Nanobody substitutions against an anti-sigma factor antagonist from Acidobacteriota

Target sequence: MKCVVEQHEGFTIVRIEGRIDIGDGDIKLRHGVREAALFDCPGIILDFTKVTYMDSSGIGELVSIYSELQKSGKNMCLAHLNAKIYDLMTLTQLIAVLPVFDSVEDAMMTMIKAA

Starting nanobody, numbered sequentially along the chain: QVQLQESGGGLVQPGGSLRLSCAASGRILSIDIMSWFRQAPGKEREFVAVAIKAGGLTFYADSVQGRFTVSRDDAKNTVYLQMNSLKPEDTAVYYCAIGAIVSPDDFEIYWGQGTQVTVSS

Computed backbone of the complex, before any changes:
């Protein structure tokens, strides 16, 4: 699993590649988001374009990270979920808690309006 | 291959209690997520509660928070929904759903057939 933190037009994007699973993907996700949170930005966008797998450890980490960012006044959203991961978000009701967008561009557009 | 069977539904008066069970059978390596949804006549299916294996996390819909409790028994591949202080608006068909690892790299979602809960005086 690989996380790349990029800044684009005042937003911080965490580009995720591979598996978000127990013991490796969940730890690397946590570290990638915490690195992204060091930037002064209105929100953090998790780009799922290259995510191939996620299990309950990934879900638990997303909940933990989201809670941590809210306490520090930062927003987090997800972009570009594949169908299986989208169904997982629906099954856990995270779709109602975490904003999900079709693309990183859509996420940035919406977060601009909310600011 | 994987089958879900809900049980425990029925007719109950307002203020009463019911306990729903959902047992999973078939070839399963791990059940990561166990959820309850419900659908009232003429309405869309809505989320009720979820129990997530990682971290022992549970979440509830606002409409049932404090009245319903979800729990899981991993040894029996069974999820439970304890429903207390039932109201007429809780009347619905209740569905369990699971997210399970059925083989390496194979995570699948399965739905039960539903059990009716009717709250009426």
């Amino acid at each position: 699993m690989k996380c790349v933190v990029e800044q684009h037009e005042g937003f911080t994007i965490v580009r995720i590649e591979g598996r978000i699973d127990i013991g490796d993907g969940d730890i690397k996700l946590r570290h990638g988001v915490r690195e992204a949170a060091l930037f002064d930005c209105p929100g953090i966008i998790l780009d799922f374009t290259k995510v191939t797998y996620m299990d309950s450890s990934g879900i638990g980490e997303l909940v933990s990270i989201y809670s941590e960012l809210q306490k520090s006044g930062k927003n987090m959203c997800l972009a570009h979920l594949n169908a299986k991961i989208y169904d997982l978000m629906t099954l856990t009701q995270l779709i109602a808690v975490l904003p999900v967008f079709d693309s990183v561009e859509d996420a940035m557009m919406t977060m601009i309006k909310a600011a | 291959q994987v089958q879900l069977q809900e049980s425990g539904g029925g007719l109950v008066q307002p203020g009463g209690s019911l306990r729903l069970s959902c047992a999973a059978s078939g070839r399963i390596l791990s059940i990561d997520i166990m959820s309850w949804f419900r659908q009232a006549p003429g309405k869309e299916r809505e989320f009720v509660a979820v129990a997530i294996k990682a971290g022992g996390l549970t979440f509830y819909a606002d409409s049932v928070q404090g009245r319903f409790t979800v729990s899981r028994d991993d040894a029996k591949n069974t999820v439970y929904l304890q429903m207390n202080s039932l109201k007429p608006e809780d009347t619905a068909v209740y569905y369990c759903a699971i997210g399970a690892i059925v083989s390496p790299d194979d995570f699948e979602i399965y739905w039960g057939q539903g059990t009716q809960v009717t709250v009426s005086s």

All structures and binding effects here are computed, and only experiments could confirm them.

Step 1. Glu108Thr changes a binder residue in CDR3 that forms a salt bridge with the target's Lys84. Computed binding goes down, and the starting design stays. The variant has no reliable pose from which to read contacts, but a short, neutral threonine cannot pair with the lysine's charge, which probably accounts for the loss.

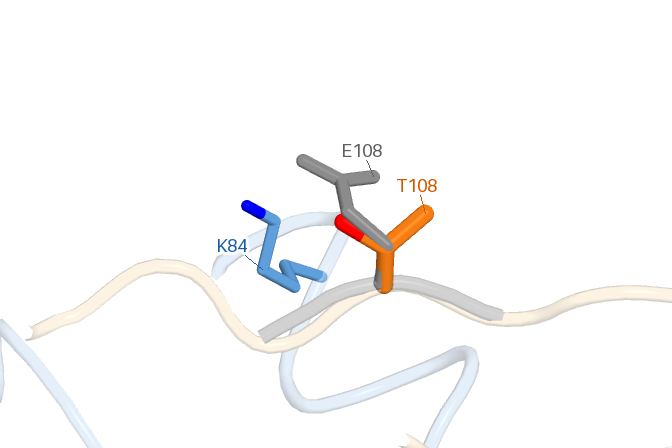
Glu108Thr, laid onto the earlier design's pose beside target Lys84, with the old side chain in gray, the new one in orange and the target's residues in blue. Throughout, dashed lines are the polar contacts of just the one model drawn; only those that persist from model to model count as bonds in the text.

Step 2. Val50Leu/Ile52Tyr enlarges two CDR2 side chains. Both original residues rest against the target's Thr92, and Ile52 also touches its Ile59. The pair is computed to be strongly unfavorable. The binding geometry becomes uncertain. Crowding is a plausible cause, though this step cannot say which substitution is responsible.

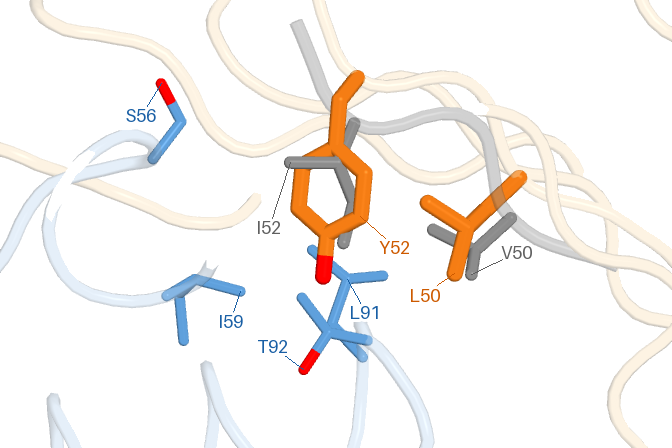
Val50Leu/Ile52Tyr with target Ser56, Ile59, Leu91 and Thr92.

Step 3. Gly99Lys adds a long, charged side chain in CDR3, where glycine only grazes the target's Leu91. Predicted binding is essentially unchanged, so the substitution is not kept. The lysine lies against target Leu88 and hydrogen-bonds to the backbone of Met54. Binder Asp32, Ala54 and Pro104 also gain contacts, while Ile52 loses target Thr92. There appears to be room here, but the cost of partly burying a charge may cancel the gains.

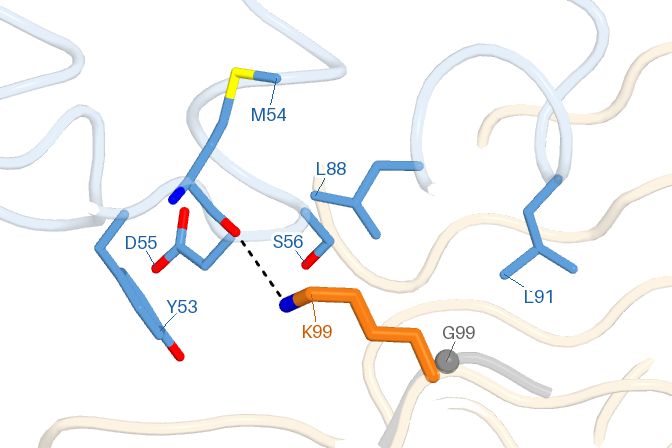
Gly99Lys with target Tyr53, Met54, Asp55, Ser56, Leu88 and Leu91.

Step 4. Ile52Phe puts an aromatic ring in place of the side chain touching target Ile59 and Thr92. The variant is a poorer predicted binder, and it cannot be placed on the target with confidence. Phenylalanine is hydrophobic too, so its size and rigid shape are the likelier problem.

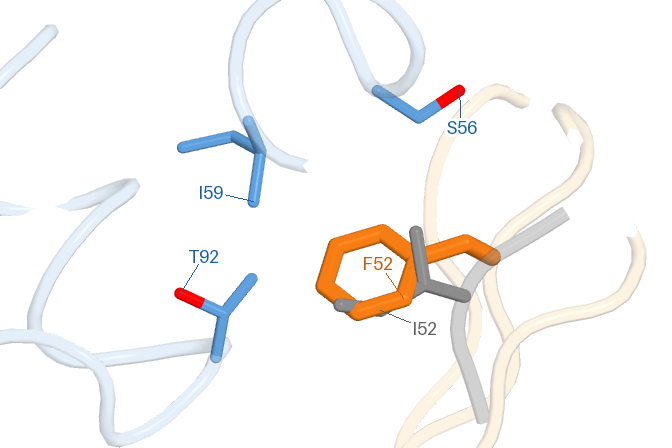
Ile52Phe with target Ser56, Ile59 and Thr92.

Step 5. Asp32Leu replaces a CDR1 residue that sits against the target's Ser56 and hydrogen-bonds to both its side chain and its backbone, while lying close to the like-charged Asp55. This is predicted to destabilize the complex severely. No dependable pose emerges. Leucine removes any repulsion but cannot accept hydrogen bonds, which seem to matter much more.

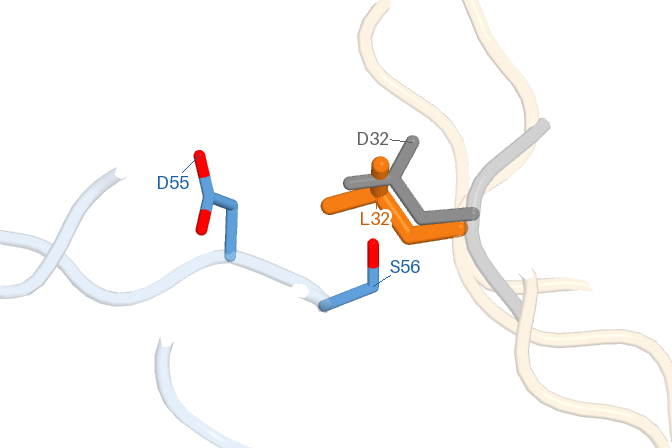
Asp32Leu, laid onto the earlier design's pose, with target Asp55 and Ser56.

Step 6. Val50Glu introduces an acid where the binder's valine meets target Thr92. Computed binding goes down sharply, and the modelled arrangement is unreliable. A carboxylate in this largely nonpolar patch would probably shed water without finding a compensating charge. Its extra length may also hurt.

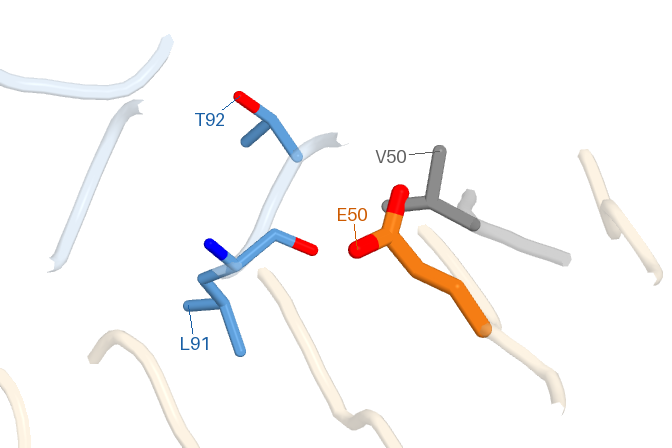
Val50Glu with target Leu91 and Thr92.

Step 7. Asp32Asn swaps the acid that hydrogen-bonds to target Ser56, next to Asp55, for an amide of similar size. It ranks far worse, again without a trustworthy pose. Since neither leucine nor asparagine can stand in, the carboxylate itself seems to be needed. Ser56 lies at the start of a helix, where exposed backbone NH groups often favor a negatively charged acceptor.

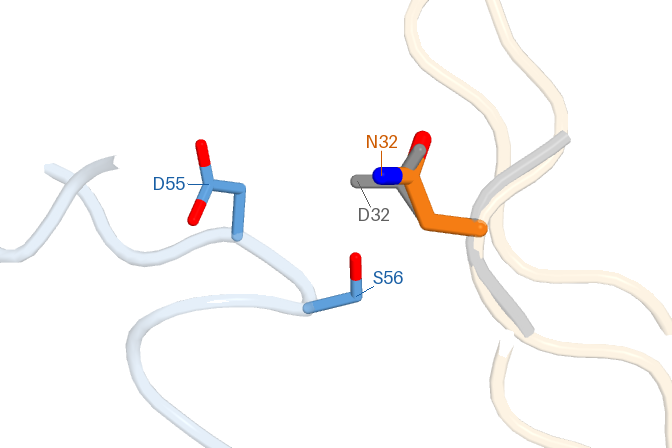
Asp32Asn, laid onto the earlier design's pose, with target Asp55 and Ser56.

Step 8. Ile109Leu moves the branch point of a CDR3 side chain lying on the target's Asp87 and Leu91. The variant ranks about level with the starting design, which is retained. Leucine keeps Asp87 and trades Leu91 for Leu88. Elsewhere, binder Ile33 reaches target Ser56, while Asp32 loses its bond to that residue's backbone. One hydrophobic contact seems about as good as the other.

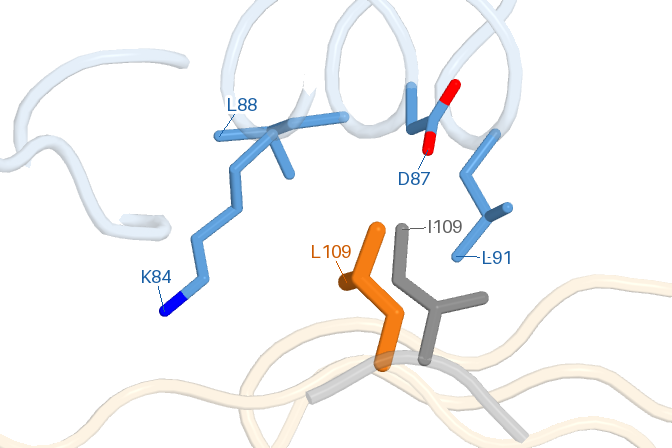
Ile109Leu with target Lys84, Asp87, Leu88 and Leu91.

Step 9. Asp32Leu/Ile33Trp alters neighbors in CDR1: the aspartate bonded to target Ser56 and the isoleucine nestled against Leu88, Leu91 and Thr92. The result is a much poorer predicted binder with no well-defined pose. Asp32Leu alone causes a large drop, so all this shows about tryptophan is that it does not rescue the design.

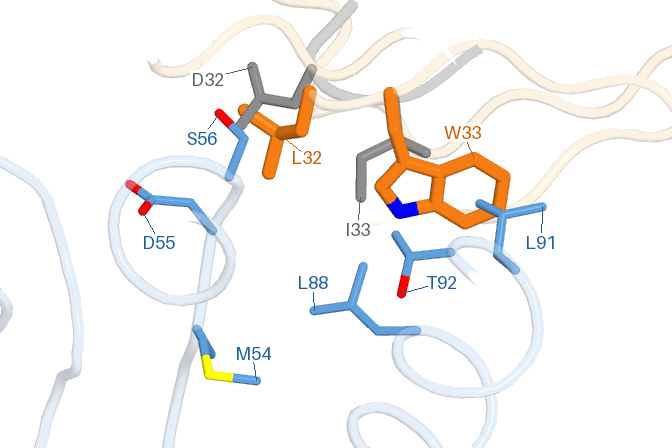
Asp32Leu/Ile33Trp, laid onto the earlier design's pose, with target Met54, Asp55, Ser56, Leu88, Leu91 and Thr92.

Step 10. Ile52Leu/Gly99Leu replaces the CDR2 isoleucine touching target Ile59 and Thr92, and the CDR3 glycine that just brushes Leu91. Computed binding goes up greatly, making this the best design so far, and both substitutions carry forward. Leu52 contacts target Ser56 and Ile59, and Leu99 meets Leu88, which binder Phe107 no longer touches. Binder Ile33 also reaches Ser56, and the backbones of Ala54 and Pro104 hydrogen-bond to target Ser56 and Arg19, respectively. Closer nonpolar packing without a buried charge is a likely reason, but the two leucines cannot be credited separately from this step.

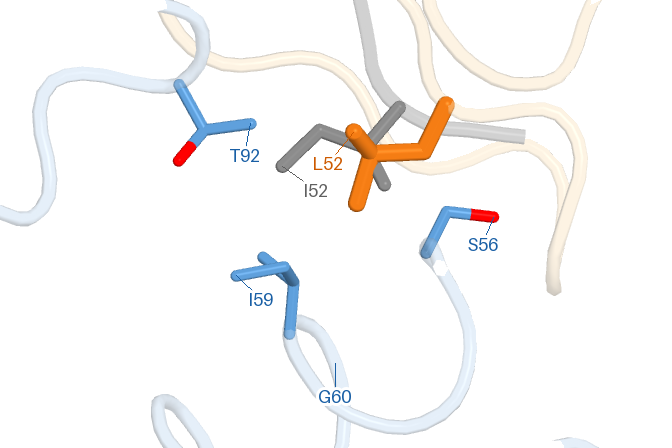
Ile52Leu with target Ser56, Ile59, Gly60 and Thr92.

Step 11. Leu52Ile restores the original residue in place of the leucine on target Ser56 and Ile59, leaving binder Leu99 as it is. The reversal is computed to be unfavorable, so Leu52 stays. Isoleucine touches Ser56 and Thr92 but misses Ile59, and binder Ile33 loses Ser56. This isolates a benefit from Leu52 in this design. Its branch lies farther from the backbone and probably fits the target's helix better.

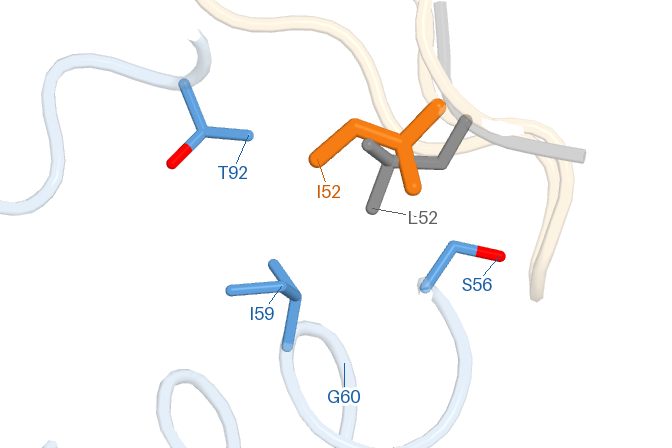
Leu52Ile with target Ser56, Ile59, Gly60 and Thr92.

Step 12. Phe59Trp enlarges a CDR2 ring that contacts only the target's Val63. It is predicted to stabilize the complex and is carried forward. Tryptophan keeps Val63, extends to target Ile59, Thr92 and Leu94, and hydrogen-bonds to the backbone of Thr92. The indole seems well suited to this spot, offering a broad hydrophobic face and an NH donor that phenylalanine lacks.

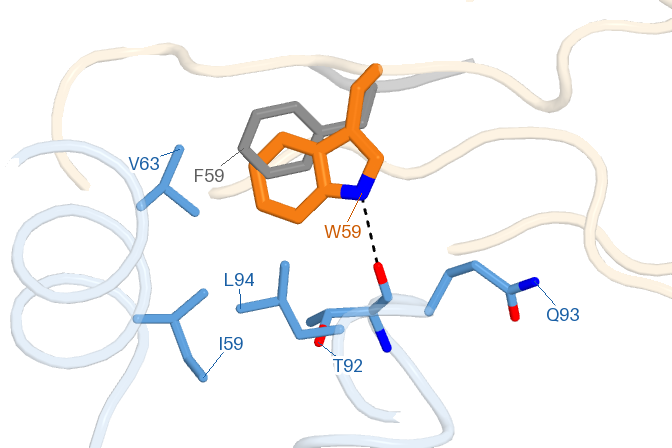
Phe59Trp with target Ile59, Val63, Thr92, Gln93 and Leu94.

Step 13. Ile101Pro changes a CDR3 residue in marginal contact with target Tyr53. The variant is a better predicted binder and becomes the best design so far. Proline's contact with Tyr53 is just as faint, so contacts do not explain the gain. It may stiffen the loop in a shape suited to the target.

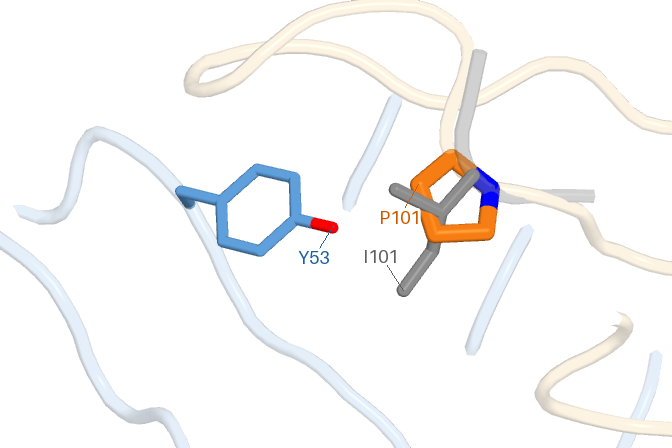
Ile101Pro with target Tyr53.

Step 14. Pro104Tyr/Glu108Asp modifies two CDR3 residues, the proline whose backbone hydrogen-bonds to target Arg19 and the glutamate paired with Lys84. Computed binding holds roughly steady, and neither substitution is kept. Tyr104 preserves the backbone bond and adds packing against Arg19, while Asp108 maintains the salt bridge. Set beside Glu108Thr, this suggests that charge matters more than length at position 108, although the two effects here could offset each other.

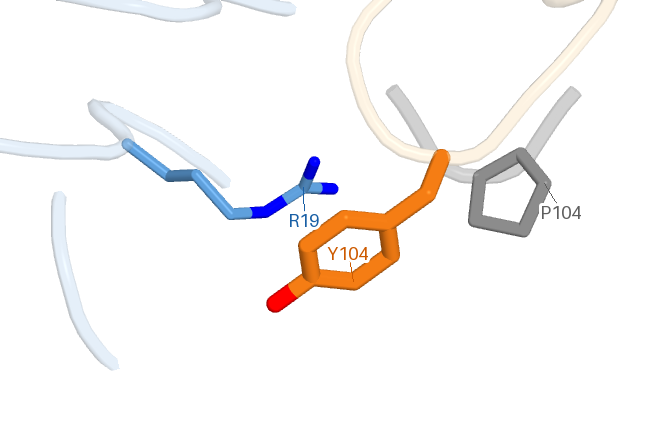
Pro104Tyr with target Arg19.

Step 15. Pro104Asp places an acid at the position whose backbone bonds to target Arg19. It makes no clear difference to predicted binding, so proline remains. The backbone bond persists, no salt bridge forms, and binder Asp32 again sits near the like-charged target Asp55. Position 104 appears to act mainly through its backbone, which would explain why such different side chains are tolerated.

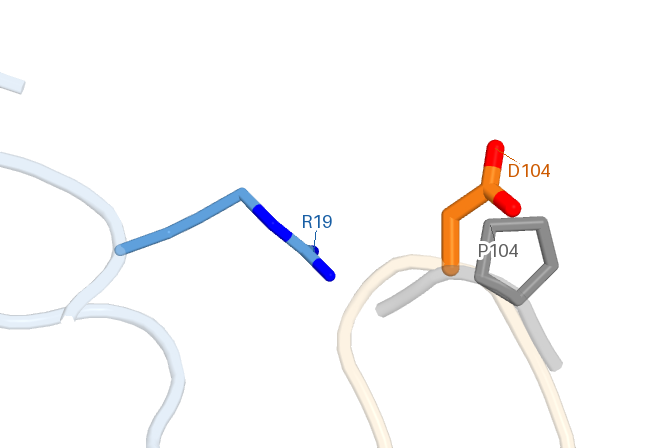
Pro104Asp with target Arg19.

Step 16. Ile33Tyr brings a large, polar ring to the CDR1 position touching target Ser56, Leu91 and Thr92. The variant ranks far worse than the best design so far and is dropped. Tyrosine hydrogen-bonds to the target backbone at Met54, Asp55 and Ser56, and lies against Asp55, Ser56, Ile59, Leu88 and Thr92. However, it gives up Leu91, while binder Ser35 loses its packing on Leu91 and Trp59 loses target Ile59. The ring may wedge the surfaces apart, at a cost its new contacts do not repay.

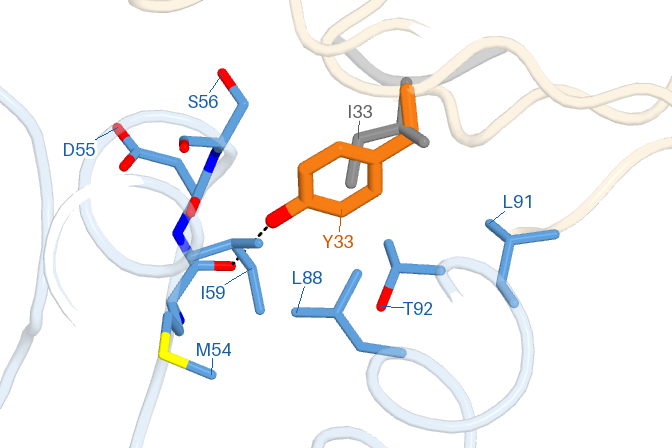
Ile33Tyr with target Met54, Asp55, Ser56, Ile59, Leu88, Leu91 and Thr92.

Step 17. Phe107Leu shrinks a CDR3 residue that rests on target Tyr53 and Lys84 and bonds to Lys84 through its backbone. Computed binding goes down, so phenylalanine stays. Leucine touches Tyr53 and Asp55 but loses both interactions with Lys84, and binder Leu99 comes away from target Leu88 and Leu91. The ring probably helps hold this part of the loop against the target.

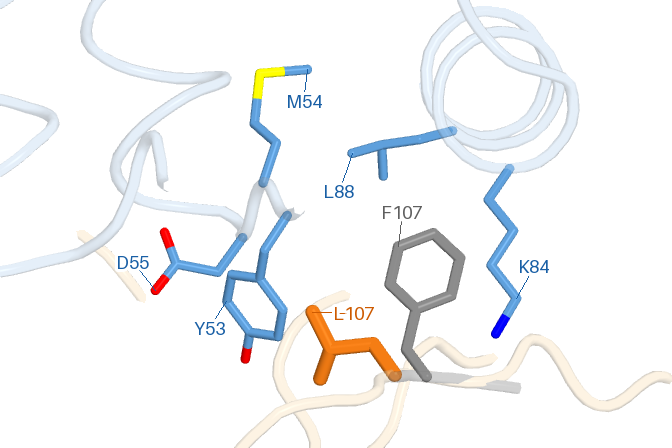
Phe107Leu with target Tyr53, Met54, Asp55, Lys84 and Leu88.

The best design overall comes from step 13 and carries Ile52Leu/Phe59Trp/Gly99Leu/Ile101Pro. It is a far better predicted binder than the starting nanobody, and its interface is modelled with confidence.

Final sequence: QVQLQESGGGLVQPGGSLRLSCAASGRILSIDIMSWFRQAPGKEREFVAVALKAGGLTWYADSVQGRFTVSRDDAKNTVYLQMNSLKPEDTAVYYCAILAPVSPDDFEIYWGQGTQVTVSS

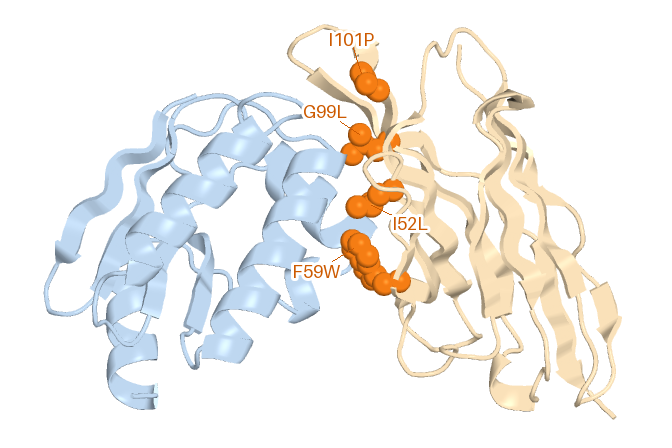
The whole final complex, with the target in pale blue, the binder in pale orange and the side chains that differ from the start as orange spheres.

The predictions favor a binder that covers the target's helical patch of Ile59, Val63, Leu88, Leu91, Thr92 and Leu94 with closely fitted hydrophobic side chains. On the binder, that means isoleucine at 33, valine at 50, leucine at 52 and tryptophan at 59. Leucine at 99 belongs to the best combination, though it is never tested alone, and either isoleucine or leucine serves at 109. Phenylalanine at 107 and proline at 101 are preferred in CDR3. Binder Ser35, Phe37 and Phe47 add untested contacts with target Leu91 and Gln93.

Around this core, the predictions favor aspartate at binder position 32 for target Ser56 and an acid at 108 for Lys84. In the final model, binder Asp105 and Asp106 also form salt bridges with target Arg19 and Lys84, respectively, while the side chain at 104 seems to matter little. The changes to avoid are neutralizing 32 or 108, placing an acid at 50, shrinking the ring at 107 to leucine, and forcing aromatic rings into 33 or 52.